# Reading a nanobody interface, mutation by mutation

The target is an ASCH domain-containing protein from Photobacterium.

Target sequence: MLKMAIIDLLFLSRFEEDILAGKKTITIRDEADSHYEVGSRVNGVIYEESRVFCQLDITGVEPVSIDALNQSHAERENMPLSVLKDVLEEIYPKTRDLYVVSFQLVAK

Starting nanobody: EVQLVESGGGLVQPGRSLTLSCAASGFTFPIDYMGWYRQAPGKQRELVAAITDEGTNYADSVKGRFTISRDNAKNSIYLQMNSLRPEDTALYYCAAAATWHPDPRWGQGTQVTVSS

In silico complex, binder last:
């Protein structure tokens, strides 16, 4: 059977440096953008330019309530926890069901 | 209350034109960029066109046919879509992000269907 795979994970350009430095190893998404396959390799792509900047291995996709976000999530997002919760509330104001998409930068 | 309101989608014949509009409101910080993205059934959301302070970017598949523009006074962007093809059929989303957003805020989308 033919299998269709998700091959791109998109980021705002301001996060490119953090991802390449290994400082950002998760991204938190709503359900519609959570269907990454654990164990797959995807392109890291910049939203603003549709530019591939790296390869990432997907290491986890875990549900989380915004109220359950903790210091570990904040550290892996490379931002303070209060800031993380505030910005997620602004961009996902109507959903309790978020997903922690974990990834590892593929070495060159 | 952040809102992104898209309009202008519809059913059109191949070779015809449509203009999409998106108005943004309620952002706490200045909007850093805006763009149009689309999602066809069974595919990931893909860039169509984006506009930033540094200029515009287009997907290769729409270059020469689509034009993005911005009205800063209205916090609005537009997508002029010419020479439409059946493969342009998709749900078109407006996206915008302000400083500190880890991900863009998305509109609900406007459907464009190109069919005989």
């Amino acid at each position: 059977m033919l299998k269709m795979a998700i091959i791109d994970l998109l980021f705002l350009s301001r996060f490119e440096e953090d991802i390449l430095a290994g400082k950002k190893t998760i991204t938190i998404r709503d359900e519609a953008d959570s269907h990454y396959e654990v164990g797959s390799r995807v392109n890291g792509v910049i939203y603003e330019e549709s530019r591939v900047f790296c390869q990432l291995d997907i290491t986890g996709v875990e549900p989380v309530s915004i109220d359950a976000l903790n210091q570990s999530h904040a550290e892996r997002e490379n931002m303070p926890l209060s800031v993380l919760k505030d910005v997620l509330e602004e961009i996902y104001p109507k959903t309790r069901d978020l997903y922690v998409v974990s990834f590892q930068l593929v070495a060159k | 209350e952040v809102q992104l309101v898209e309009s202008g989608g519809g059913l059109v014949q191949p070779g015809r034109s449509l203009t999409l509009s998106c108005a943004a409101s309620g952002f706490t910080f200045p909007i850093d960029y805006m763009g149009w993205y689309r999602q066809a059934p069974g595919k990931q959301r893909e860039l169509v066109a984006a506009i930033t302070d540094e200029g515009t970017n287009y997907a290769d598949s729409v270059k020469g046919r689509f034009t993005i523009s911005r009205d800063n006074a209205k916090n609005s962007i537009y997508l002029q879509m010419n020479s439409l093809r059946p493969e342009d059929t998709a749900l078109y989303y407006c996206a915008a992000a302000a400083t500190w957003h880890p991900d863009p805020r998305w509109g609900q989308g406007t459907q464009v269907t190109v069919s005989s």

All structures and outcomes here are computed predictions, not laboratory measurements.

## Step 1: D103Y

The starting nanobody is the first parent, the design to beat. Its CDR3 residue Asp103 forms a salt bridge with target Arg29. What happens if it becomes tyrosine?

The mutation is predicted to be neutral, so the parent stays. Tyr103 loses the salt bridge but still lies against Arg29 and hydrogen-bonds to target Tyr92. Nearby, binder Trp100 gains contacts while Pro102 loses some, and these changes may roughly cancel.

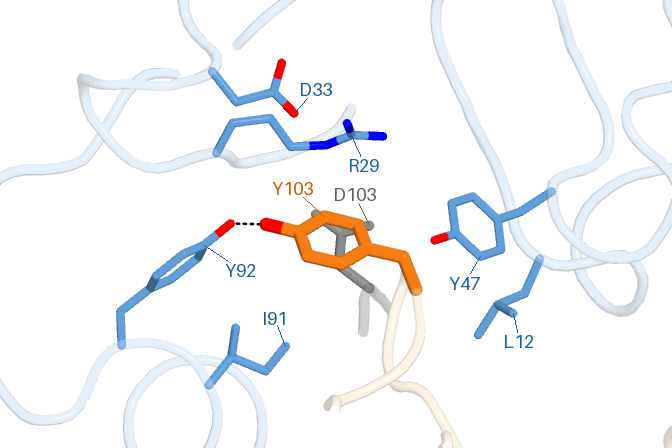
D103Y near target Arg29 and Tyr92, with the old side chain in gray, the new one in orange and target residues in blue. Only one of the repeated predictions is pictured each time, with dashes for its possible hydrogen bonds; the text counts only contacts that most of the models share.

## Step 2: D103L/P104R

Next to Asp103 and its salt bridge, binder Pro104 rests against target Leu12 and Tyr47. How does the loop fare with leucine at 103 and arginine at 104?

The modelled interface deteriorates sharply, and the pair is dropped. The variant cannot be placed reliably on the target, so its contacts are unknown. Removing an acid and adding a positive charge near target Arg29 may be unfavorable, but neither mutation can be blamed alone.

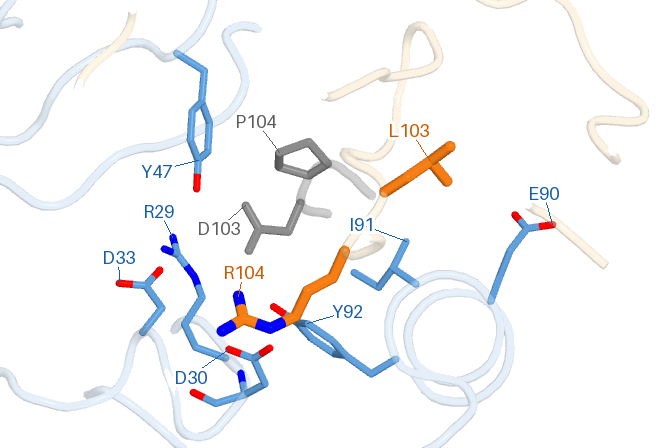
D103L/P104R laid onto the parent's pose, near target Arg29, Asp33 and Tyr47.

## Step 3: Y33M

In CDR1, Tyr33 touches target Leu12 and Glu48. What follows when its ring gives way to a flexible methionine?

Predicted affinity rises greatly, and this variant becomes the parent. Met33 keeps only the Glu48 contact, but CDR3 adjusts: Trp100 meets target Met79 and Asp103 meets target Tyr47, while Pro102 leaves target Phe15 and Arg105 loses its hydrogen bond to the target's Ile91 backbone. The slimmer side chain may let the neighboring loop settle more comfortably.

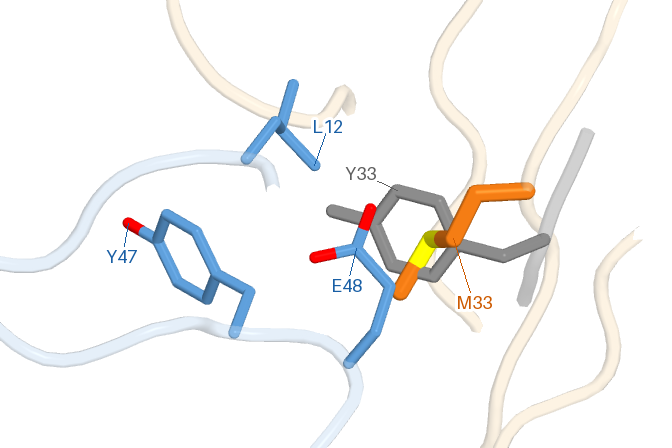
Y33M beside target Leu12, Tyr47 and Glu48.

## Step 4: F27K

Phe27, also in CDR1, only grazes target Glu90. How does a positively charged lysine do near that acid?

It is predicted to be very harmful, and Phe27 stays. Lys27 finds no lasting partner, binder Thr28 loses its hydrogen bonds to Glu90, and binder Phe29 leaves target Val87. Phe27 probably supports the shape of CDR1, showing how a residue can matter by positioning its neighbors.

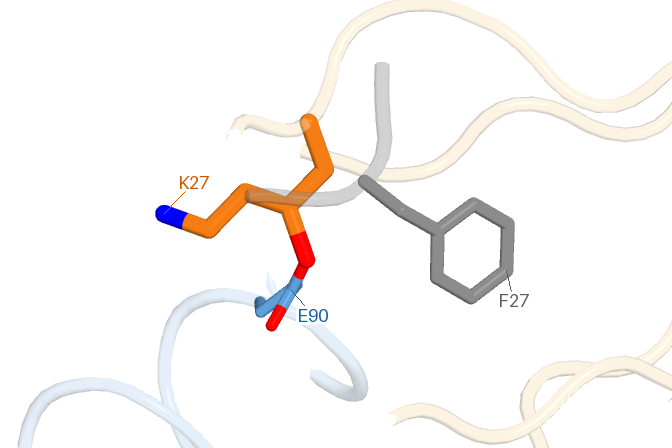
F27K near target Glu90.

## Step 5: A97G

At the base of CDR3, the methyl group of Ala97 meets target Leu12. Does removing it matter?

Glycine is predicted to be harmless, though no better, and the parent keeps alanine. Gly97 hardly reaches Leu12, and binder Asp103 loses a hydrogen bond to target Tyr92. Both interactions appear dispensable in this setting.

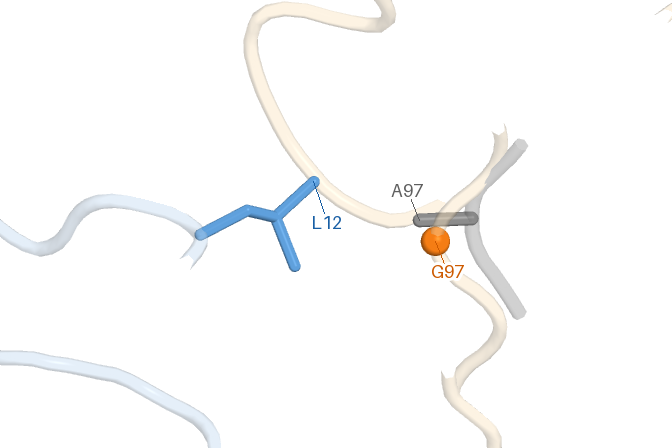
A97G next to target Leu12.

## Step 6: N57R

Asn57 in CDR2 hydrogen-bonds to the backbone of target Glu48. What does arginine do along this acidic stretch?

Predicted affinity falls, so Asn57 remains. Arg57 lies against target Glu49 without forming a salt bridge, and the backbone bond is gone. A short, well-placed amide seems to be worth more here than a loosely complementary charge.

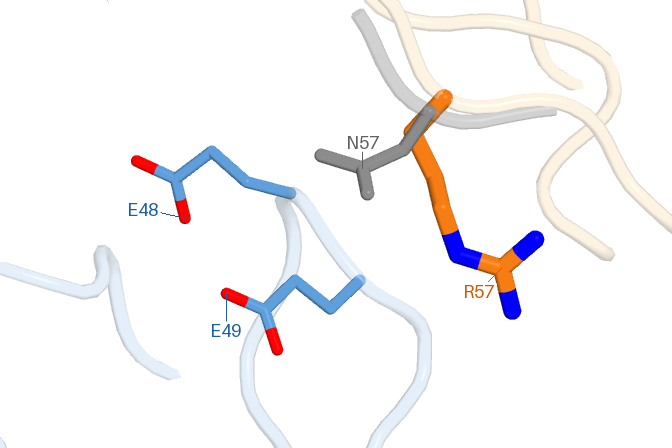
N57R alongside target Glu48 and Glu49.

## Step 7: W100S

Trp100 in CDR3 covers target Met79 and Val83. What is the effect of a small, polar serine?

The modelled interface deteriorates, and the mutation is set aside. Ser100 only skims the target. The backbone of binder residues 98, 99 and 101 now hydrogen-bonds to target Arg14, but Asp103 loses its packing with target Tyr47 and its bond to Tyr92. The new polar contacts apparently cannot make up for a large hydrophobic ring.

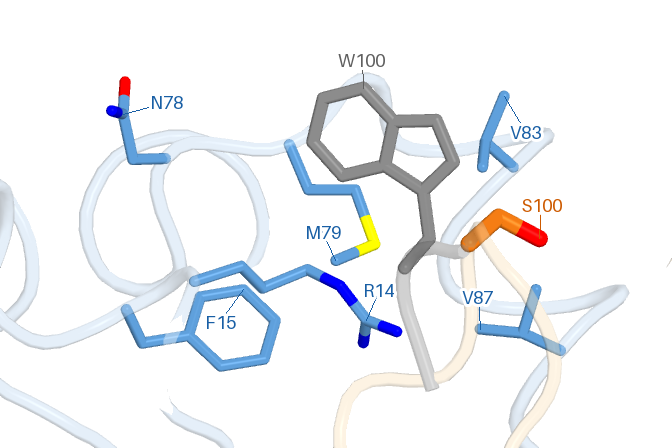
W100S among target Arg14, Met79, Val83 and Val87.

## Step 8: D103W

In the current parent, Asp103 pairs with target Arg29 and hydrogen-bonds to target Tyr47 and Tyr92, but sits near the like charge of target Asp33. How does an uncharged tryptophan compare?

It is predicted to be strongly deleterious and is not kept. Trp103 touches target Leu10, Arg29 and Tyr47, with no salt bridge or hydrogen bonds. Since tyrosine is tolerated in the starting design, lost charge may not be the whole explanation. Greater bulk with no compensating hydrogen bond is a plausible cause.

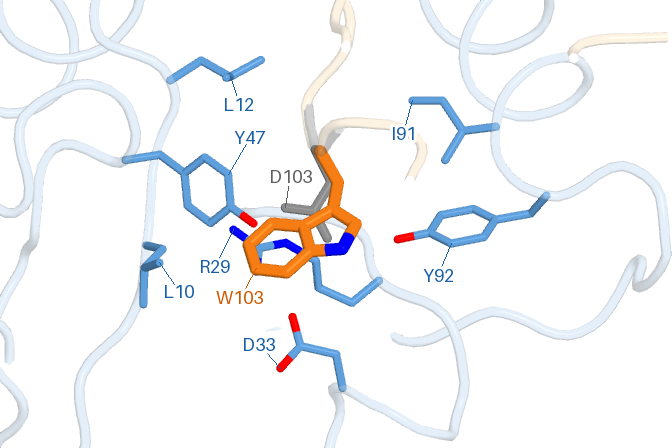
D103W with target Leu10, Arg29, Asp33, Tyr47 and Tyr92.

## Step 9: P104Y/R105L

In CDR3, Pro104 contacts target Leu12 and Tyr47, while Arg105 lies along target Ile91 and Pro93 and hydrogen-bonds to the Glu90 backbone. What if they become tyrosine and leucine?

Predicted affinity falls steeply, leaving the parent in place. Tyr104 additionally reaches target Glu48, but Leu105 retains only Ile91, and binder Asp103 loses its packing against target Arg29 and its bond to Tyr92. This end of the loop probably shifts, though the share of each mutation is unknown.

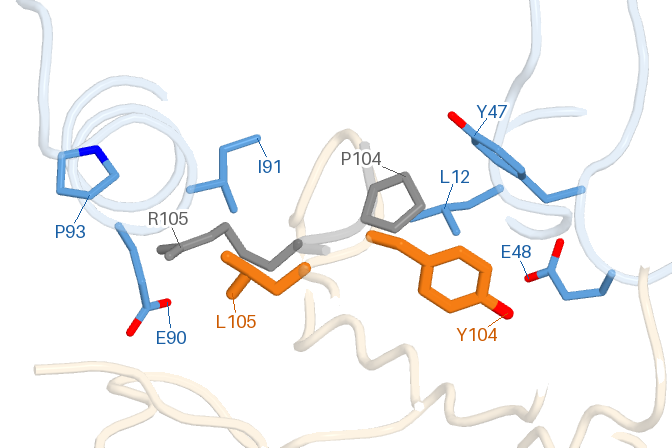
P104Y/R105L near target Leu12, Tyr47, Glu90, Ile91 and Pro93.

## Step 10: F29Y/H101F

Phe29 in CDR1 touches target Asp86 and Val87. On the same target helix, Val87, Glu90 and Ile91 meet CDR3's His101, which hydrogen-bonds to Glu90. What comes of tyrosine at 29 and phenylalanine at 101?

The modelled interface improves, and both mutations enter the parent. Tyr29 stays against Val87, while Phe101 keeps the histidine's neighbors without its hydrogen bond. A nonpolar ring may suit Val87 and Ile91 better, but the gain belongs to the pair.

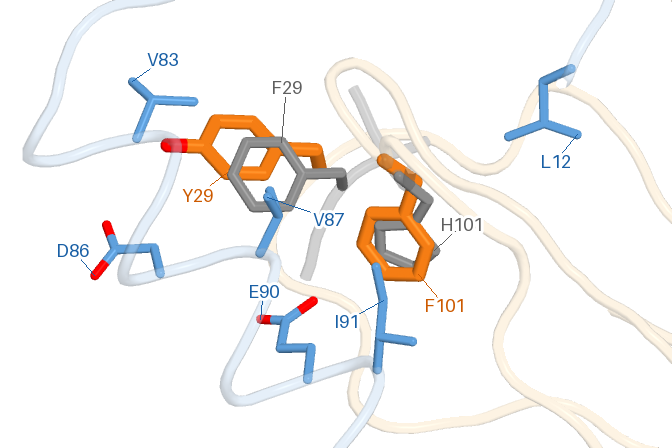
F29Y/H101F against target Asp86, Val87, Glu90 and Ile91.

## Step 11: D32E

Asp32 in CDR1 makes only faint contact with target Arg14. Does lengthening it by one methylene group change anything?

The mutation is predicted to be beneficial and is carried forward. Glu32 forms a salt bridge with Arg14, although binder Pro102 loses contact with target Ile91. The extra length likely brings the carboxylate within pairing distance.

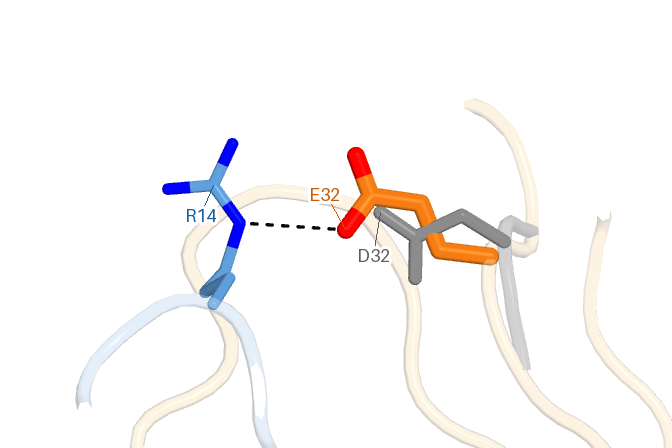
D32E beside target Arg14.

## Step 12: E32I

With Glu32 now paired to target Arg14, how does a branched, nonpolar isoleucine do in its place?

Predicted affinity falls, and glutamate stays. Ile32 merely brushes Arg14 and has no charge to offer it. Together with the aspartate comparison, this suggests that the position needs both negative charge and reach.

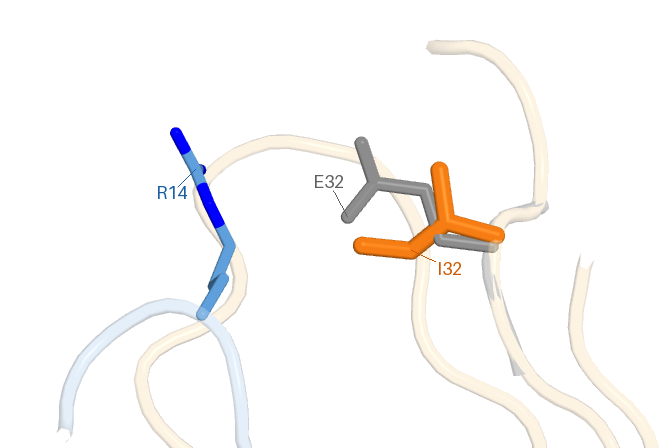
E32I beside target Arg14.

## Step 13: A97T/F101L

Within CDR3, Ala97 meets target Leu12, and Phe101 lies across target Val87, Glu90 and Ile91. What happens with threonine at 97 and leucine at 101?

The pair is predicted to be highly deleterious and is discarded. No dependable arrangement of the complex emerges, so contacts cannot explain the result. Crowding by threonine, loss of the flat ring, or both could be responsible.

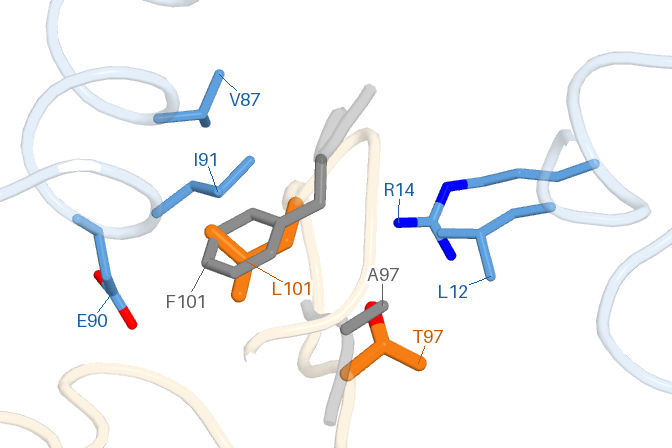
A97T/F101L with target Leu12, Val87, Glu90 and Ile91.

## Step 14: D103E/P104V

Binder Asp103 engages target Arg29, Tyr47 and Tyr92, and Pro104 touches target Leu12 and Tyr47. How do a longer acid and a valine compare?

The modelled interface deteriorates, so neither is adopted. Glu103 preserves the salt bridge and hydrogen bonds but no longer nestles against Tyr47, and Val104 misses Leu12. Looser packing or the loss of proline's rigidity may be the cost, but the mutations are not tested separately.

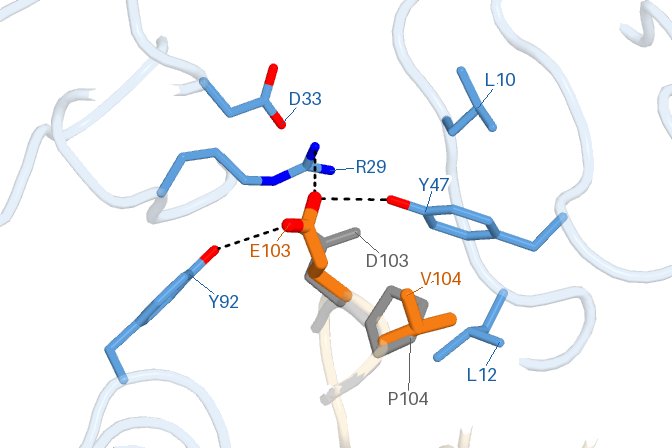
D103E/P104V among target Leu12, Arg29, Tyr47 and Tyr92.

## Step 15: A97Y

Binder Ala97 offers target Leu12 just a methyl group. What does a tyrosine do there?

Predicted affinity falls by a wide margin, and alanine remains. Tyr97 touches Leu12 and hydrogen-bonds to target Glu48, but CDR2's Ala50 and Asn57 lose their own contacts with Glu48. With glycine tolerated, the likely lesson is that space is tight and a large ring disturbs its surroundings.

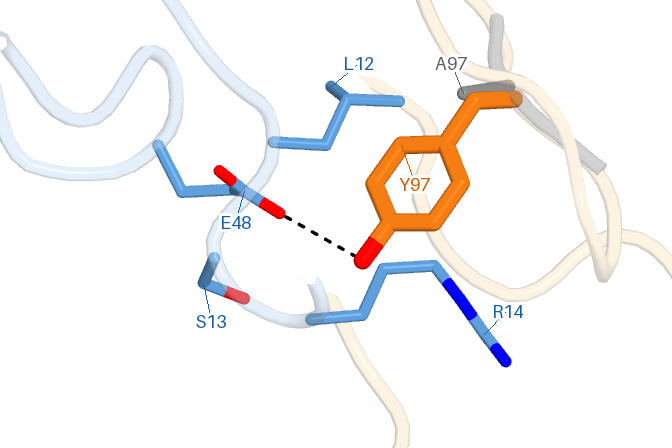
A97Y near target Leu12 and Glu48.

## Step 16: W100M

Binder Trp100 rests on target Met79 and Val83. What if it becomes methionine, still hydrophobic but slimmer?

The mutation is predicted to be harmful, and the parent is unchanged. Met100 holds only Val83. Binder Pro102 picks up contacts, including Met79, but Asp103 loses its packing with target Tyr47 and its bond to Tyr92, as it does with serine at 100. The broad indole ring may both cover this patch and keep the loop in register.

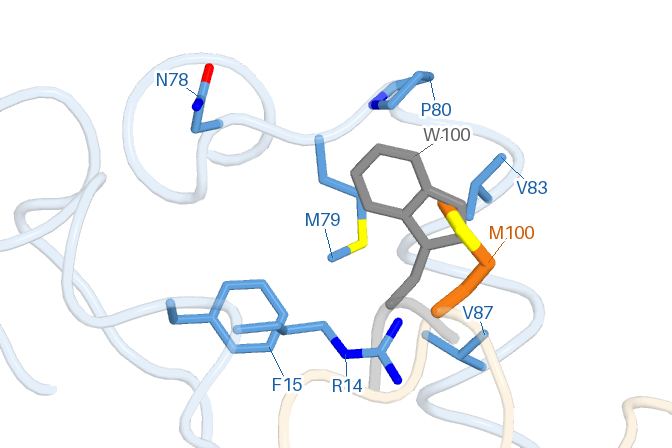
W100M near target Phe15, Met79 and Val83.

## Step 17: F101A

The ring of binder Phe101 spans target Val87, Glu90 and Ile91. What results from trimming it to alanine?

The modelled interface deteriorates, and Phe101 is retained. Ala101 makes only glancing contact with target Leu12, Phe15, Val87 and Ile91. It is presumably too small to fill this hydrophobic space.

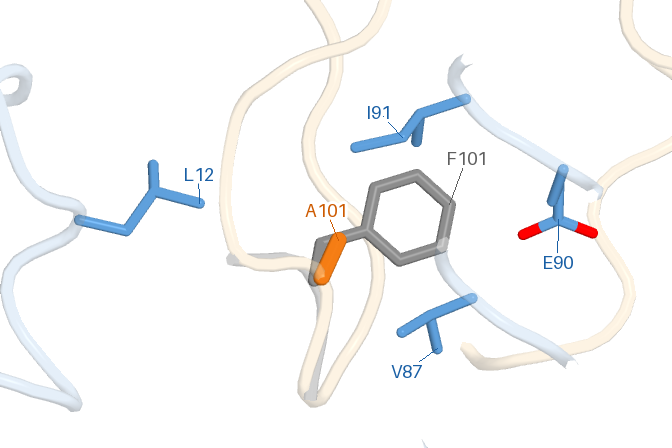
F101A facing target Leu12, Val87, Glu90 and Ile91.

## Step 18: F101S

Binder Phe101 touches target Glu90 as well as Val87 and Ile91. How does serine, with a hydroxyl able to donate a hydrogen bond, fare there?

It is predicted to be deleterious, so the parent stands. Ser101 forms no bond to Glu90 and, like alanine, scarcely reaches the nonpolar residues around it. The missing ring is the likely cause in both cases.

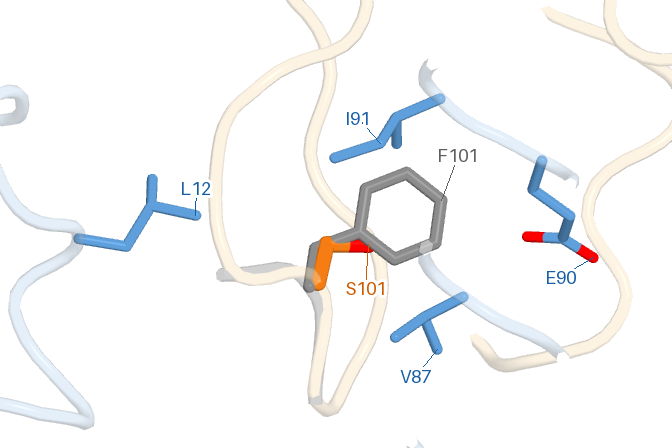
F101S facing target Leu12, Val87, Glu90 and Ile91.

## The resulting design and the target's preferences

The best design of the series carries F29Y/D32E/Y33M/H101F. Its interface is modelled with confidence, and it ranks far above the start.

Final sequence: EVQLVESGGGLVQPGRSLTLSCAASGFTYPIEMMGWYRQAPGKQRELVAAITDEGTNYADSVKGRFTISRDNAKNSIYLQMNSLRPEDTALYYCAAAATWFPDPRWGQGTQVTVSS

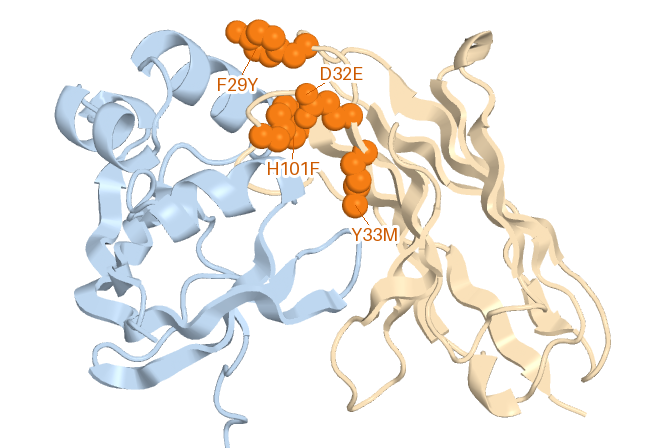
The whole final complex, with the target in pale blue, the binder in pale orange and side chains that differ from the start as orange spheres.

Along the target's helical face, the predictions favor large aromatic side chains: binder Trp100 over target Met79 and Val83, and Phe101 over target Val87 and Ile91. In the final model, binder Tyr29 also touches this helix and hydrogen-bonds to its Asp86, while Thr28 and Arg105 hydrogen-bond to target Glu90. Binder Phe27 is best kept, apparently as support for CDR1.

At the polar sites, they favor side chains of the right length. Binder Glu32 reaches target Arg14, Asp103 fits among target Arg29, Tyr47 and Tyr92, and Asn57 meets the backbone of target Glu48. Around target Leu12, Tyr47 and Glu48, they favor modest size in the binder, with methionine at 33, alanine or glycine at 97, and proline left at 104, while framework Tyr37 and Trp106 flank target Tyr47.

The predictions argue against bulk at binder position 97, tryptophan at 103, smaller residues at 100 or 101, and positive charges at 27 or 57, even with target acids nearby. They also disfavor each tested double mutation within 103 to 105. A new contact is worth judging by what the neighboring residues lose when it forms.